Target, a Rha family transcriptional regulator from Pseudomonas (possibly a single domain of it): MSRVNHHAGVVGVPRLAVAQYLAGREYRGGLKALSIDMGMDYDLLQAKLNPSKAQYLTPEELERFMALACNNDVLLSISKASGGVAYRPIPMNSAADKYRALSLLSGKCSEIEGFVAEALEQEGTLTGTLYPRLEKLLLEYAQIVLGIVHGAQDSARAG

Starting design, a 65-residue minibinder: DRRKELVLKLLRVIVKIARPIIEALEEAEKNPDISKDEKRAIKKLIEKMKRFEKAIEELIDRIEK

Computed backbone of the complex, before any changes:
């Protein structure tokens, strides 16, 4: 009997508790390594990252977590709650950096175009599940654009 | 409804922030120091960004209908 995928229902930007849990699980060396790097007891960290428990990272612990394990989903989930979008600079120092950045932007544009085309072909009405998906794609696009501009400014100052 | 209006506001912002990037790429294309390969990649991205901008504008129109 095959197992049902218990995570199949995540649509759009996850709420912070879910984003933290997934980011901690994906940390290189797993949650044990993250607990060591955070200087926190493993069982305590596991409980604080579990979205089903009423335990939470303190603000100071969240700052350490962000420095070690932050990914795009954690960043989107925190910033979306305040009505904004947080981004990180994308390196623009070498020709390879610039090519990678342009490829990232090009790929995101293609992804959004494909989504729009499919939505329009399916008779033009955005369903409840389509709005969160489109929102996440557009926020990710904004992150890439802002990251490229900032990275280019950083590169110009260094040069 | 409320979700529709929020998505429309985001789509309008996305179109607005695409324009300065397209303008910056068009200026970078004019730089005589870039290689032929870089110039070709920039041109392709400009074309893709303009198609993207138009696709989003069409989506806005369809949602407002």
């Amino acid at each position: 009997m095959s197992r049902v995928n218990h995570h199949a229902g995540v649509v759009g930007v996850p709420r912070l508790a879910v984003a933290q849990y997934l980011a901690g699980r994906e940390y290189r060396g797993g949650l044990k390594a993250l607990s060591i790097d955070m200087g926190m007891d493993y069982d305590l960290l596991q409980a604080k990252l579990n979205p089903s428990k009423a335990q939470y990272l303190t603000p100071e612990e969240l700052e350490r977590f962000m420095a070690l394990a932050c990914n795009n989903d954690v960043l989107l989930s925190i910033s979306k709650a305040s009505g904004g979008v947080a981004y990180r600079p994308i390196p623009m120092n070498s020709a390879a950096d610039k090519y990678r950045a342009l490829s990232l932007l090009s790929g995101k544009c293609s992804e959004i175009e494909g989504f729009v085309a499919e939505a329009l072909e399916q008779e033009g009405t955005l369903t409840g599940t389509l709005y969160p998906r489109l929102e996440k794609l557009l926020l990710e696009y904004a992150q890439i654009v802002l990251g490229i501009v900032h990275g280019a400014q950083d590169s110009a100052r260094a040069g | 409804d409320r979700r529709k209006e929020l998505v429309l506001k985001l789509l309008r912002v996305i179109v607005k922030i695409a324009r300065p990037i397209i303008e910056a790429l068009e200026e970078a294309e004019k730089n005589p120091d870039i290689s032929k390969d870089e110039k070709r990649a920039i041109k392709k991205l400009i074309e893709k960004m303009k198609r993207f901008e138009k696709a989003i504008e069409e989506l806005i129109d369809r949602i407002e209908k």

The site is a largely helical, hydrophobic surface of the target, stretching from Y99 to V149. Binder helix 1 lies along the target's Y131, L138, Y141 and V145, while binder helix 2 runs from the target's L102 past C109 and V116 to L126 in a loop. All structures and binding effects here are computed, not measured in a laboratory. Each trial modifies the incumbent, the best design so far. Substitutions always refer to binder residues.

Trial 1 is L10→I, and predicted binding is worse than the incumbent's. In helix 1, L10 rests against the target's E135, L138 and L139. Isoleucine is just as large and hydrophobic, but it branches closer to the backbone, which may spoil the fit. The variant cannot be placed reliably on the target, so its new contacts are unknown.

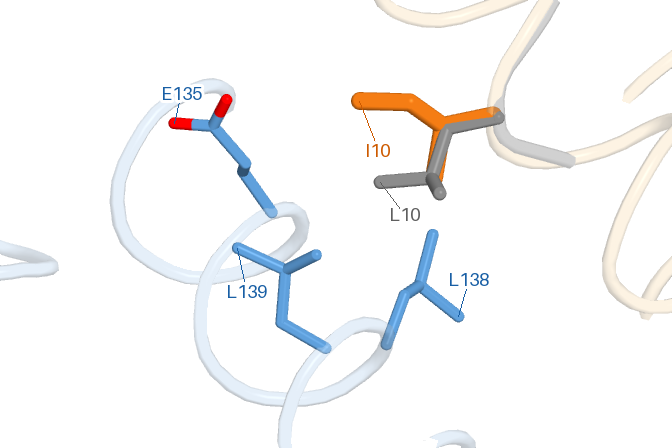
L10→I, laid onto the earlier design's pose beside the target's E135, L138 and L139, with the old side chain gray, the new one orange and target residues blue. These views use one predicted model apiece and draw its polar contacts as dashes; the text goes by what most predictions agree on, which may be fewer bonds.

Trial 2 makes L11→F, and the binder is predicted to bind more loosely. L11, also in helix 1, meets the target's L138. Phenylalanine keeps the nonpolar character but adds a rigid ring, perhaps more than this spot can accommodate. No dependable binding arrangement emerges to check that idea.

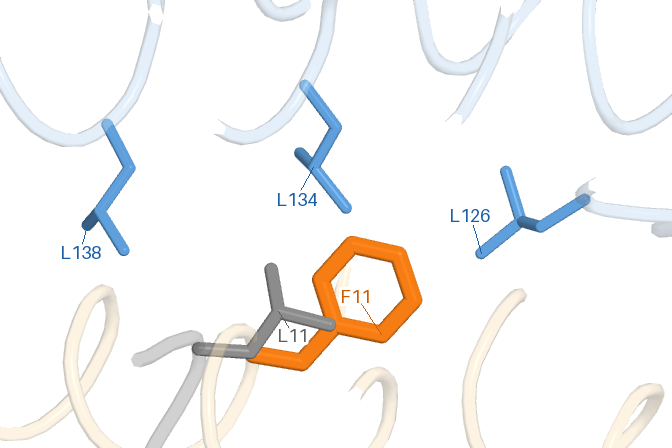
L11→F with the target's L126, L134 and L138.

In trial 3, K48→L has a looser modelled hold than the incumbent. K48, in helix 2, hydrogen-bonds to the target's S106 and S110 and lies against S106 and C109. A leucine side chain cannot form hydrogen bonds, a plausible cause of the decline, though the variant's position on the target is uncertain.

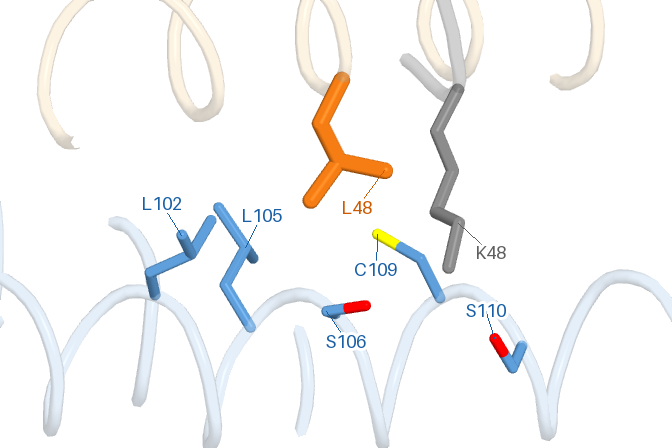
K48→L with the target's L102, L105, S106, C109 and S110.

Given R3→K, the trial 4 variant is expected to roughly equal the incumbent. Near the start of helix 1, R3 only grazes the target's Y131, whereas lysine settles against it. Both side chains are long and positive, and the closer contact brings no evident gain. The incumbent keeps R3.

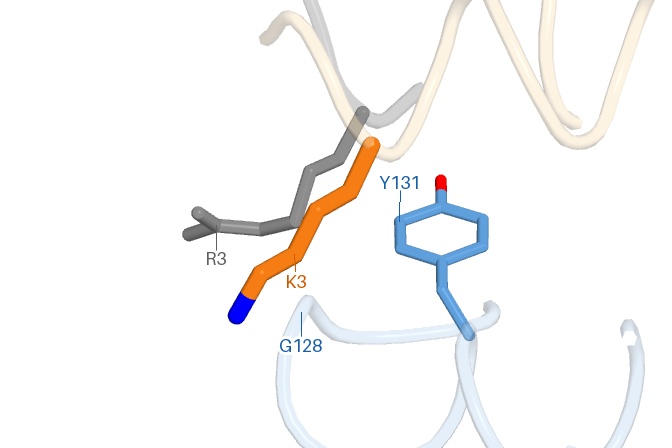
R3→K with the target's G128 and Y131.

Trial 5, I21→F, is also computed to be about equivalent. In helix 1, I21 touches the target's V145, and the larger phenylalanine reaches L105 and I148 instead. One nonpolar contact surface seems to be exchanged for another of similar value. I21 stays.

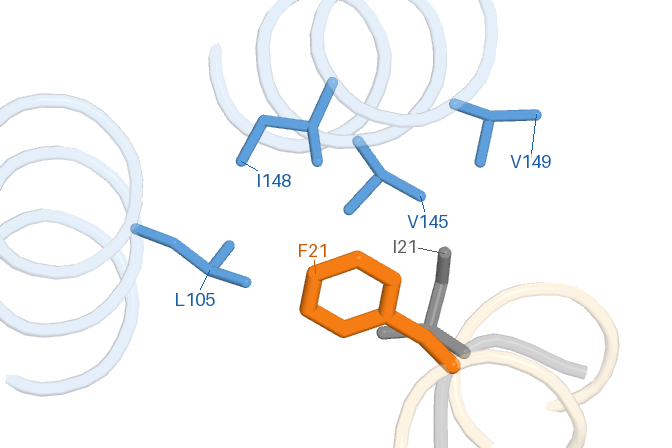
I21→F with the target's L105, V145, I148 and V149.

With L10→F in trial 6, the binder is predicted to bind less tightly. An aromatic ring replaces the leucine that meets the target's E135, L138 and L139, and the modelled complex becomes unreliable. Since both an isomer and a larger residue fare worse here, the position appears to depend on leucine's shape as well as its hydrophobicity.

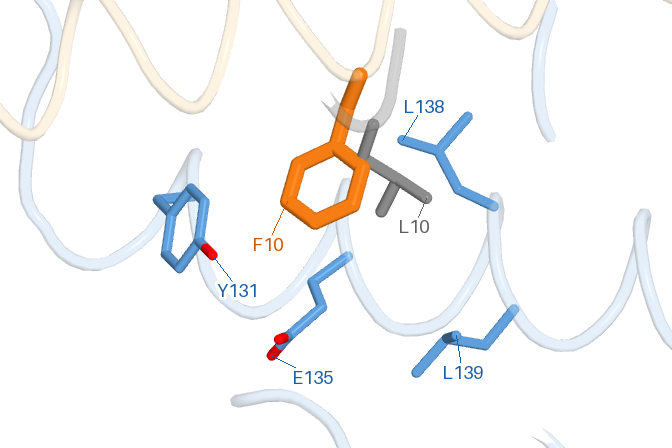
L10→F with the target's Y131, E135, L138 and L139.

Trial 7 combines K4→A and V7→D, and the predicted hold is looser. Both original residues lie in helix 1 against the target's Y131. Alanine removes most of lysine's long chain, while aspartate puts a charge where a nonpolar group met the ring. Either could be costly, and with no trustworthy placement of the variant, the blame cannot be divided.

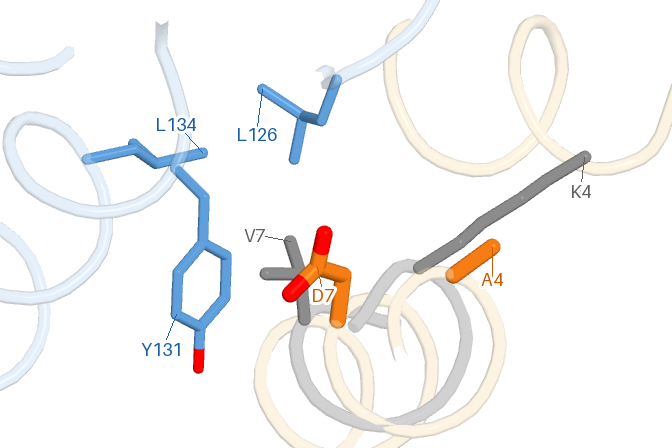
V7→D and K4→A, with the target's L126, Y131 and L134.

Given K9→A and R62→K, the trial 8 variant is expected to fall short of the incumbent. K9, in helix 1, has no consistent contact with the target, while R62, in helix 2, leans on the target's L120. Lysine preserves arginine's charge but lacks its broad, flat tip, which makes position 62 the more obvious suspect. However, the substitutions are not separated, and how this variant would sit is unresolved.

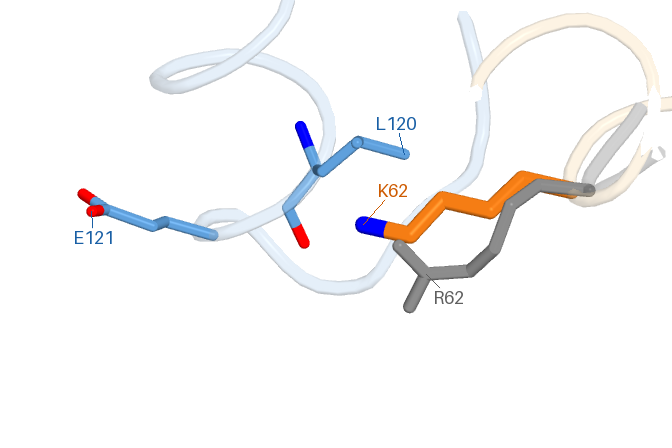
R62→K, laid onto the earlier design's pose beside the target's L120 and E121.

Trial 9 is K4→N alone, and predicted binding is worse. Asparagine is shorter than lysine and uncharged, and may be unable to reproduce its contact with the target's Y131. The variant has no well-defined place on the target to confirm this. The explanation would also fit the alanine in trial 7, and it cautions against blaming that result solely on aspartate.

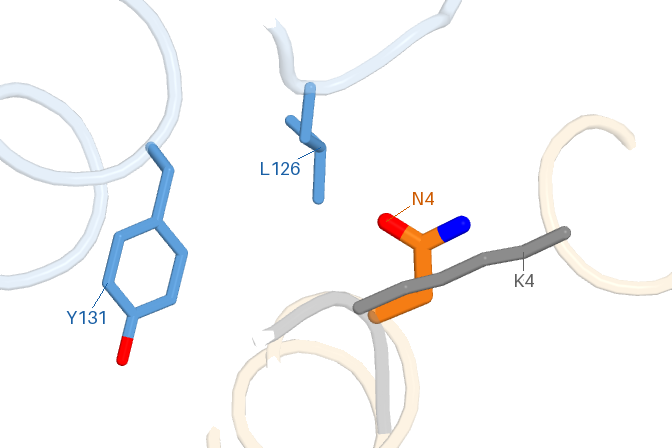
K4→N with the target's L126 and Y131.

With K48→E and I63→F in trial 10, modelled binding weakens. Glutamate reverses the charge at position 48 and cannot donate hydrogen bonds to the target's S106 and S110 as lysine can. Late in helix 2, phenylalanine adds bulk where I63 meets the target's L126. The resulting complex is too uncertain to read, and either substitution could be responsible.

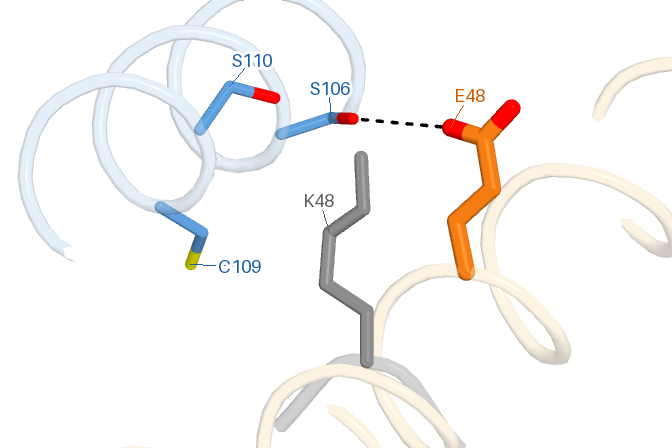
K48→E with the target's S106, C109 and S110.

In trial 11, K48→A again gives a looser predicted hold than the incumbent's. Alanine gives up both the reach toward the target's C109 and the bonds to its serines, and no reliable placement results. Leucine, glutamate and alanine all lack lysine's positive, hydrogen-bond-donating tip, so that group is probably what this polar patch favors.

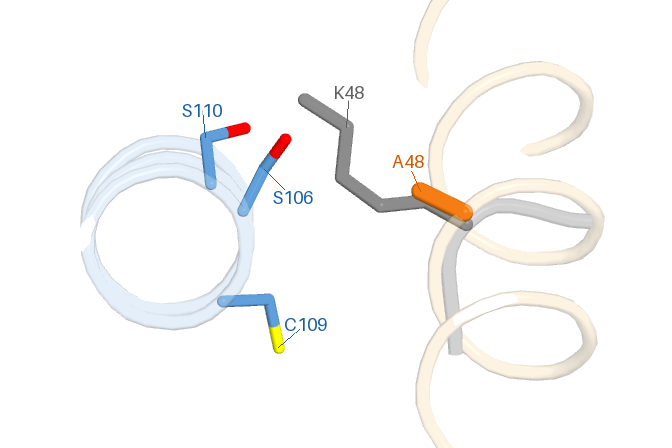
K48→A with the target's S106, C109 and S110.

Given L45→V and F52→L, the trial 12 variant is expected to surpass the incumbent by a wide margin. Both substitutions shrink hydrophobic side chains in helix 2. L45 touches the target's L102 and S106, whereas valine touches L102 and L105, a wholly nonpolar setting. Leucine at 52 retains phenylalanine's contacts with the target's C109, I112 and Y141, and rests against E113 where there had been a backbone hydrogen bond.

Helix 1 responds too. The binder's I14 gains contact with the target's A142, A18 with Y141, and I21 with I148, while in helix 2, I63 loses the target's L126. Less bulk may let the two helices seat better together, although this trial alone cannot credit either substitution. The variant becomes the incumbent, carrying V45 and L52 forward.

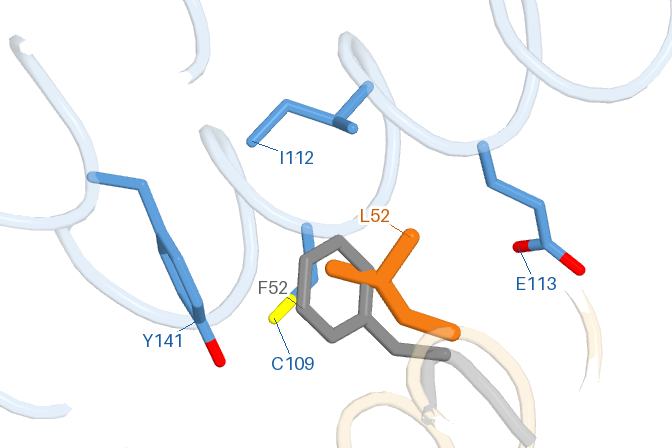
F52→L with the target's C109, I112, E113 and Y141.

Trial 13 pairs L52→W with L59→N, and predicted binding is far worse. Tryptophan puts a very large ring system where leucine fits among the target's C109, I112, E113 and Y141. Further along helix 2, polar asparagine replaces a leucine that covers the target's V116, A119 and L120. Crowding and lost hydrophobic contact are both plausible, but the variant finds no convincing fit and the two effects remain entangled.

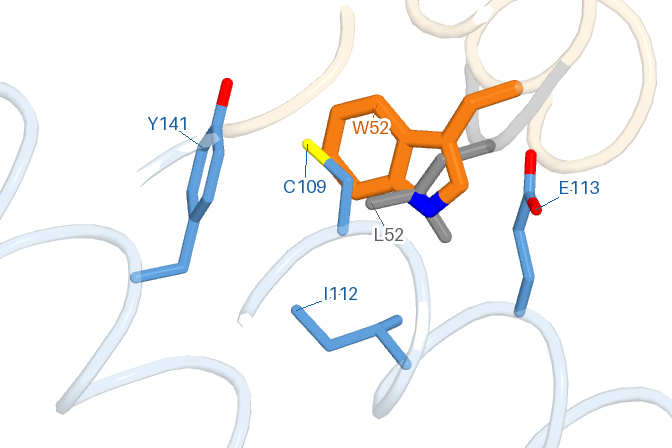
L52→W with the target's C109, I112, E113 and Y141.

With V7→M in trial 14, the binder is predicted to bind more tightly. In the incumbent, V7 touches the target's L126 and Y131. Methionine keeps these contacts and extends to L134 and E135. Its long, flexible, nonpolar chain apparently fills space that valine cannot reach. This variant is the new incumbent, with M7 joining V45 and L52.

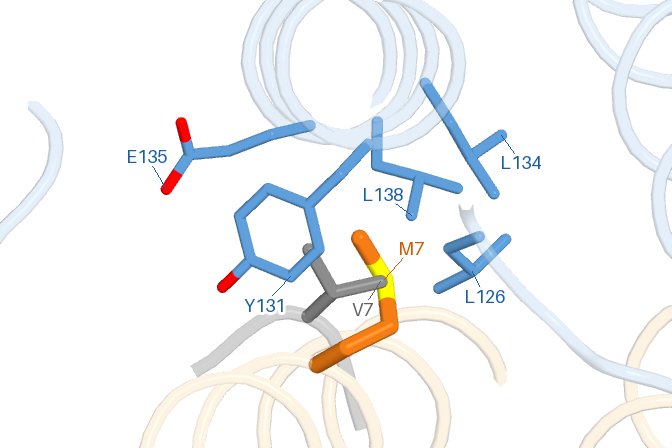
V7→M with the target's L126, Y131, L134, E135 and L138.

Trial 15 combines I21→M and A41→G, and the modelled hold is neither clearly firmer nor looser. I21 now touches the target's V149, and methionine shifts to V145 and I148. In helix 2, glycine gives up A41's contact with the target's Y99, and the binder's I17 also loses the target's V145. Opposing effects could cancel, but together with trial 5 the result suggests that position 21 accepts several hydrophobic shapes. Neither substitution is kept.

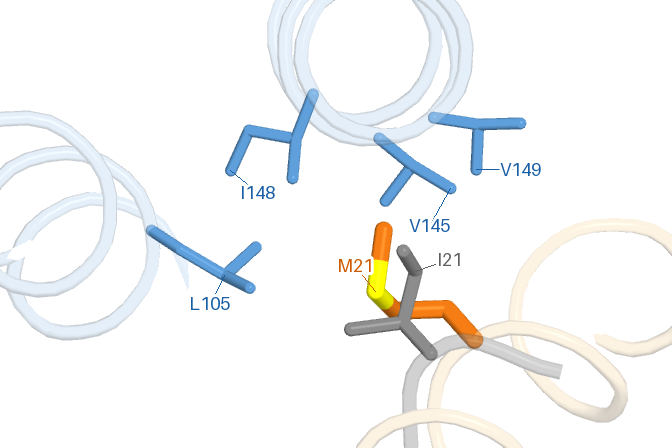
I21→M with the target's L105, V145, I148 and V149.

Given L52→F, the trial 16 variant is expected to fall far short of the incumbent. The restored phenylalanine touches the same target residues as leucine, C109, I112, E113 and Y141, and the backbone hydrogen bond to E113 returns. Elsewhere, the binder's I17 and M49 gain contact with the target's Y141, but M7 loses the target's L134, and both I14 and I17 lose its A142.

The ring therefore seems to disturb the seating of helix 1, a cost that the recovered hydrogen bond does not offset. This reversal isolates position 52: with V45 and M7 present, leucine is strongly favored over phenylalanine. It suggests that F52→L supplied much of the gain in trial 12, while the separate value of V45 remains unknown.

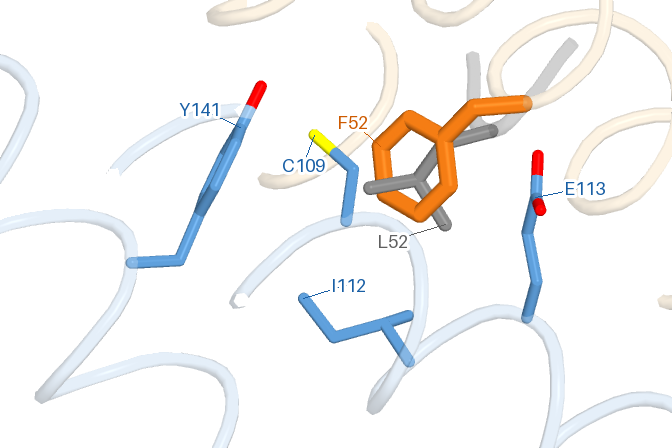
L52→F with the target's C109, I112, E113 and Y141.

The best design overall comes from trial 14 and carries V7→M, L45→V and F52→L. Its modelled interface is well defined, and it is predicted to bind far better than the starting design.

Final sequence: DRRKELMLKLLRVIVKIARPIIEALEEAEKNPDISKDEKRAIKKVIEKMKRLEKAIEELIDRIEK

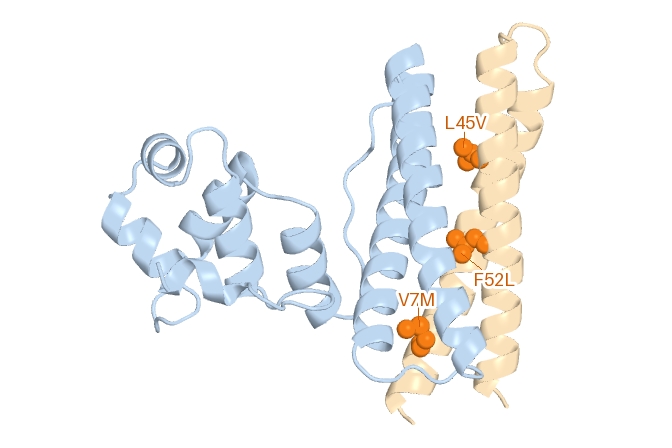
The whole final complex, with the target pale blue, the binder pale orange and the side chains that differ from the start shown as orange spheres.

For this target, the predictions favor hydrophobic side chains of carefully matched size. The clearest preferences are leucine at binder position 52, facing the target's C109, I112 and Y141, and a long, flexible methionine at 7, reaching from Y131 to L134. Leucines at 10 and 11 suit the surface around the target's L138. The binder's I14, V45 and L59 extend the nonpolar interface, though none is tested alone.

Among polar residues, the predictions favor lysine at 48 for the target's S106 and S110, and lysine over asparagine at 4. In the final model, the binder's R51 and R62 also form salt bridges with the target's E113 and E123. Position 3 tolerates either arginine or lysine, and position 21 tolerates varied hydrophobic residues. The predictions discourage aromatic rings at 10, 11 and 52, isoleucine at 10, and loss of the positive tip at 48. With less certainty, because the evidence comes from paired substitutions, they also discourage aspartate at 7 and asparagine at 59.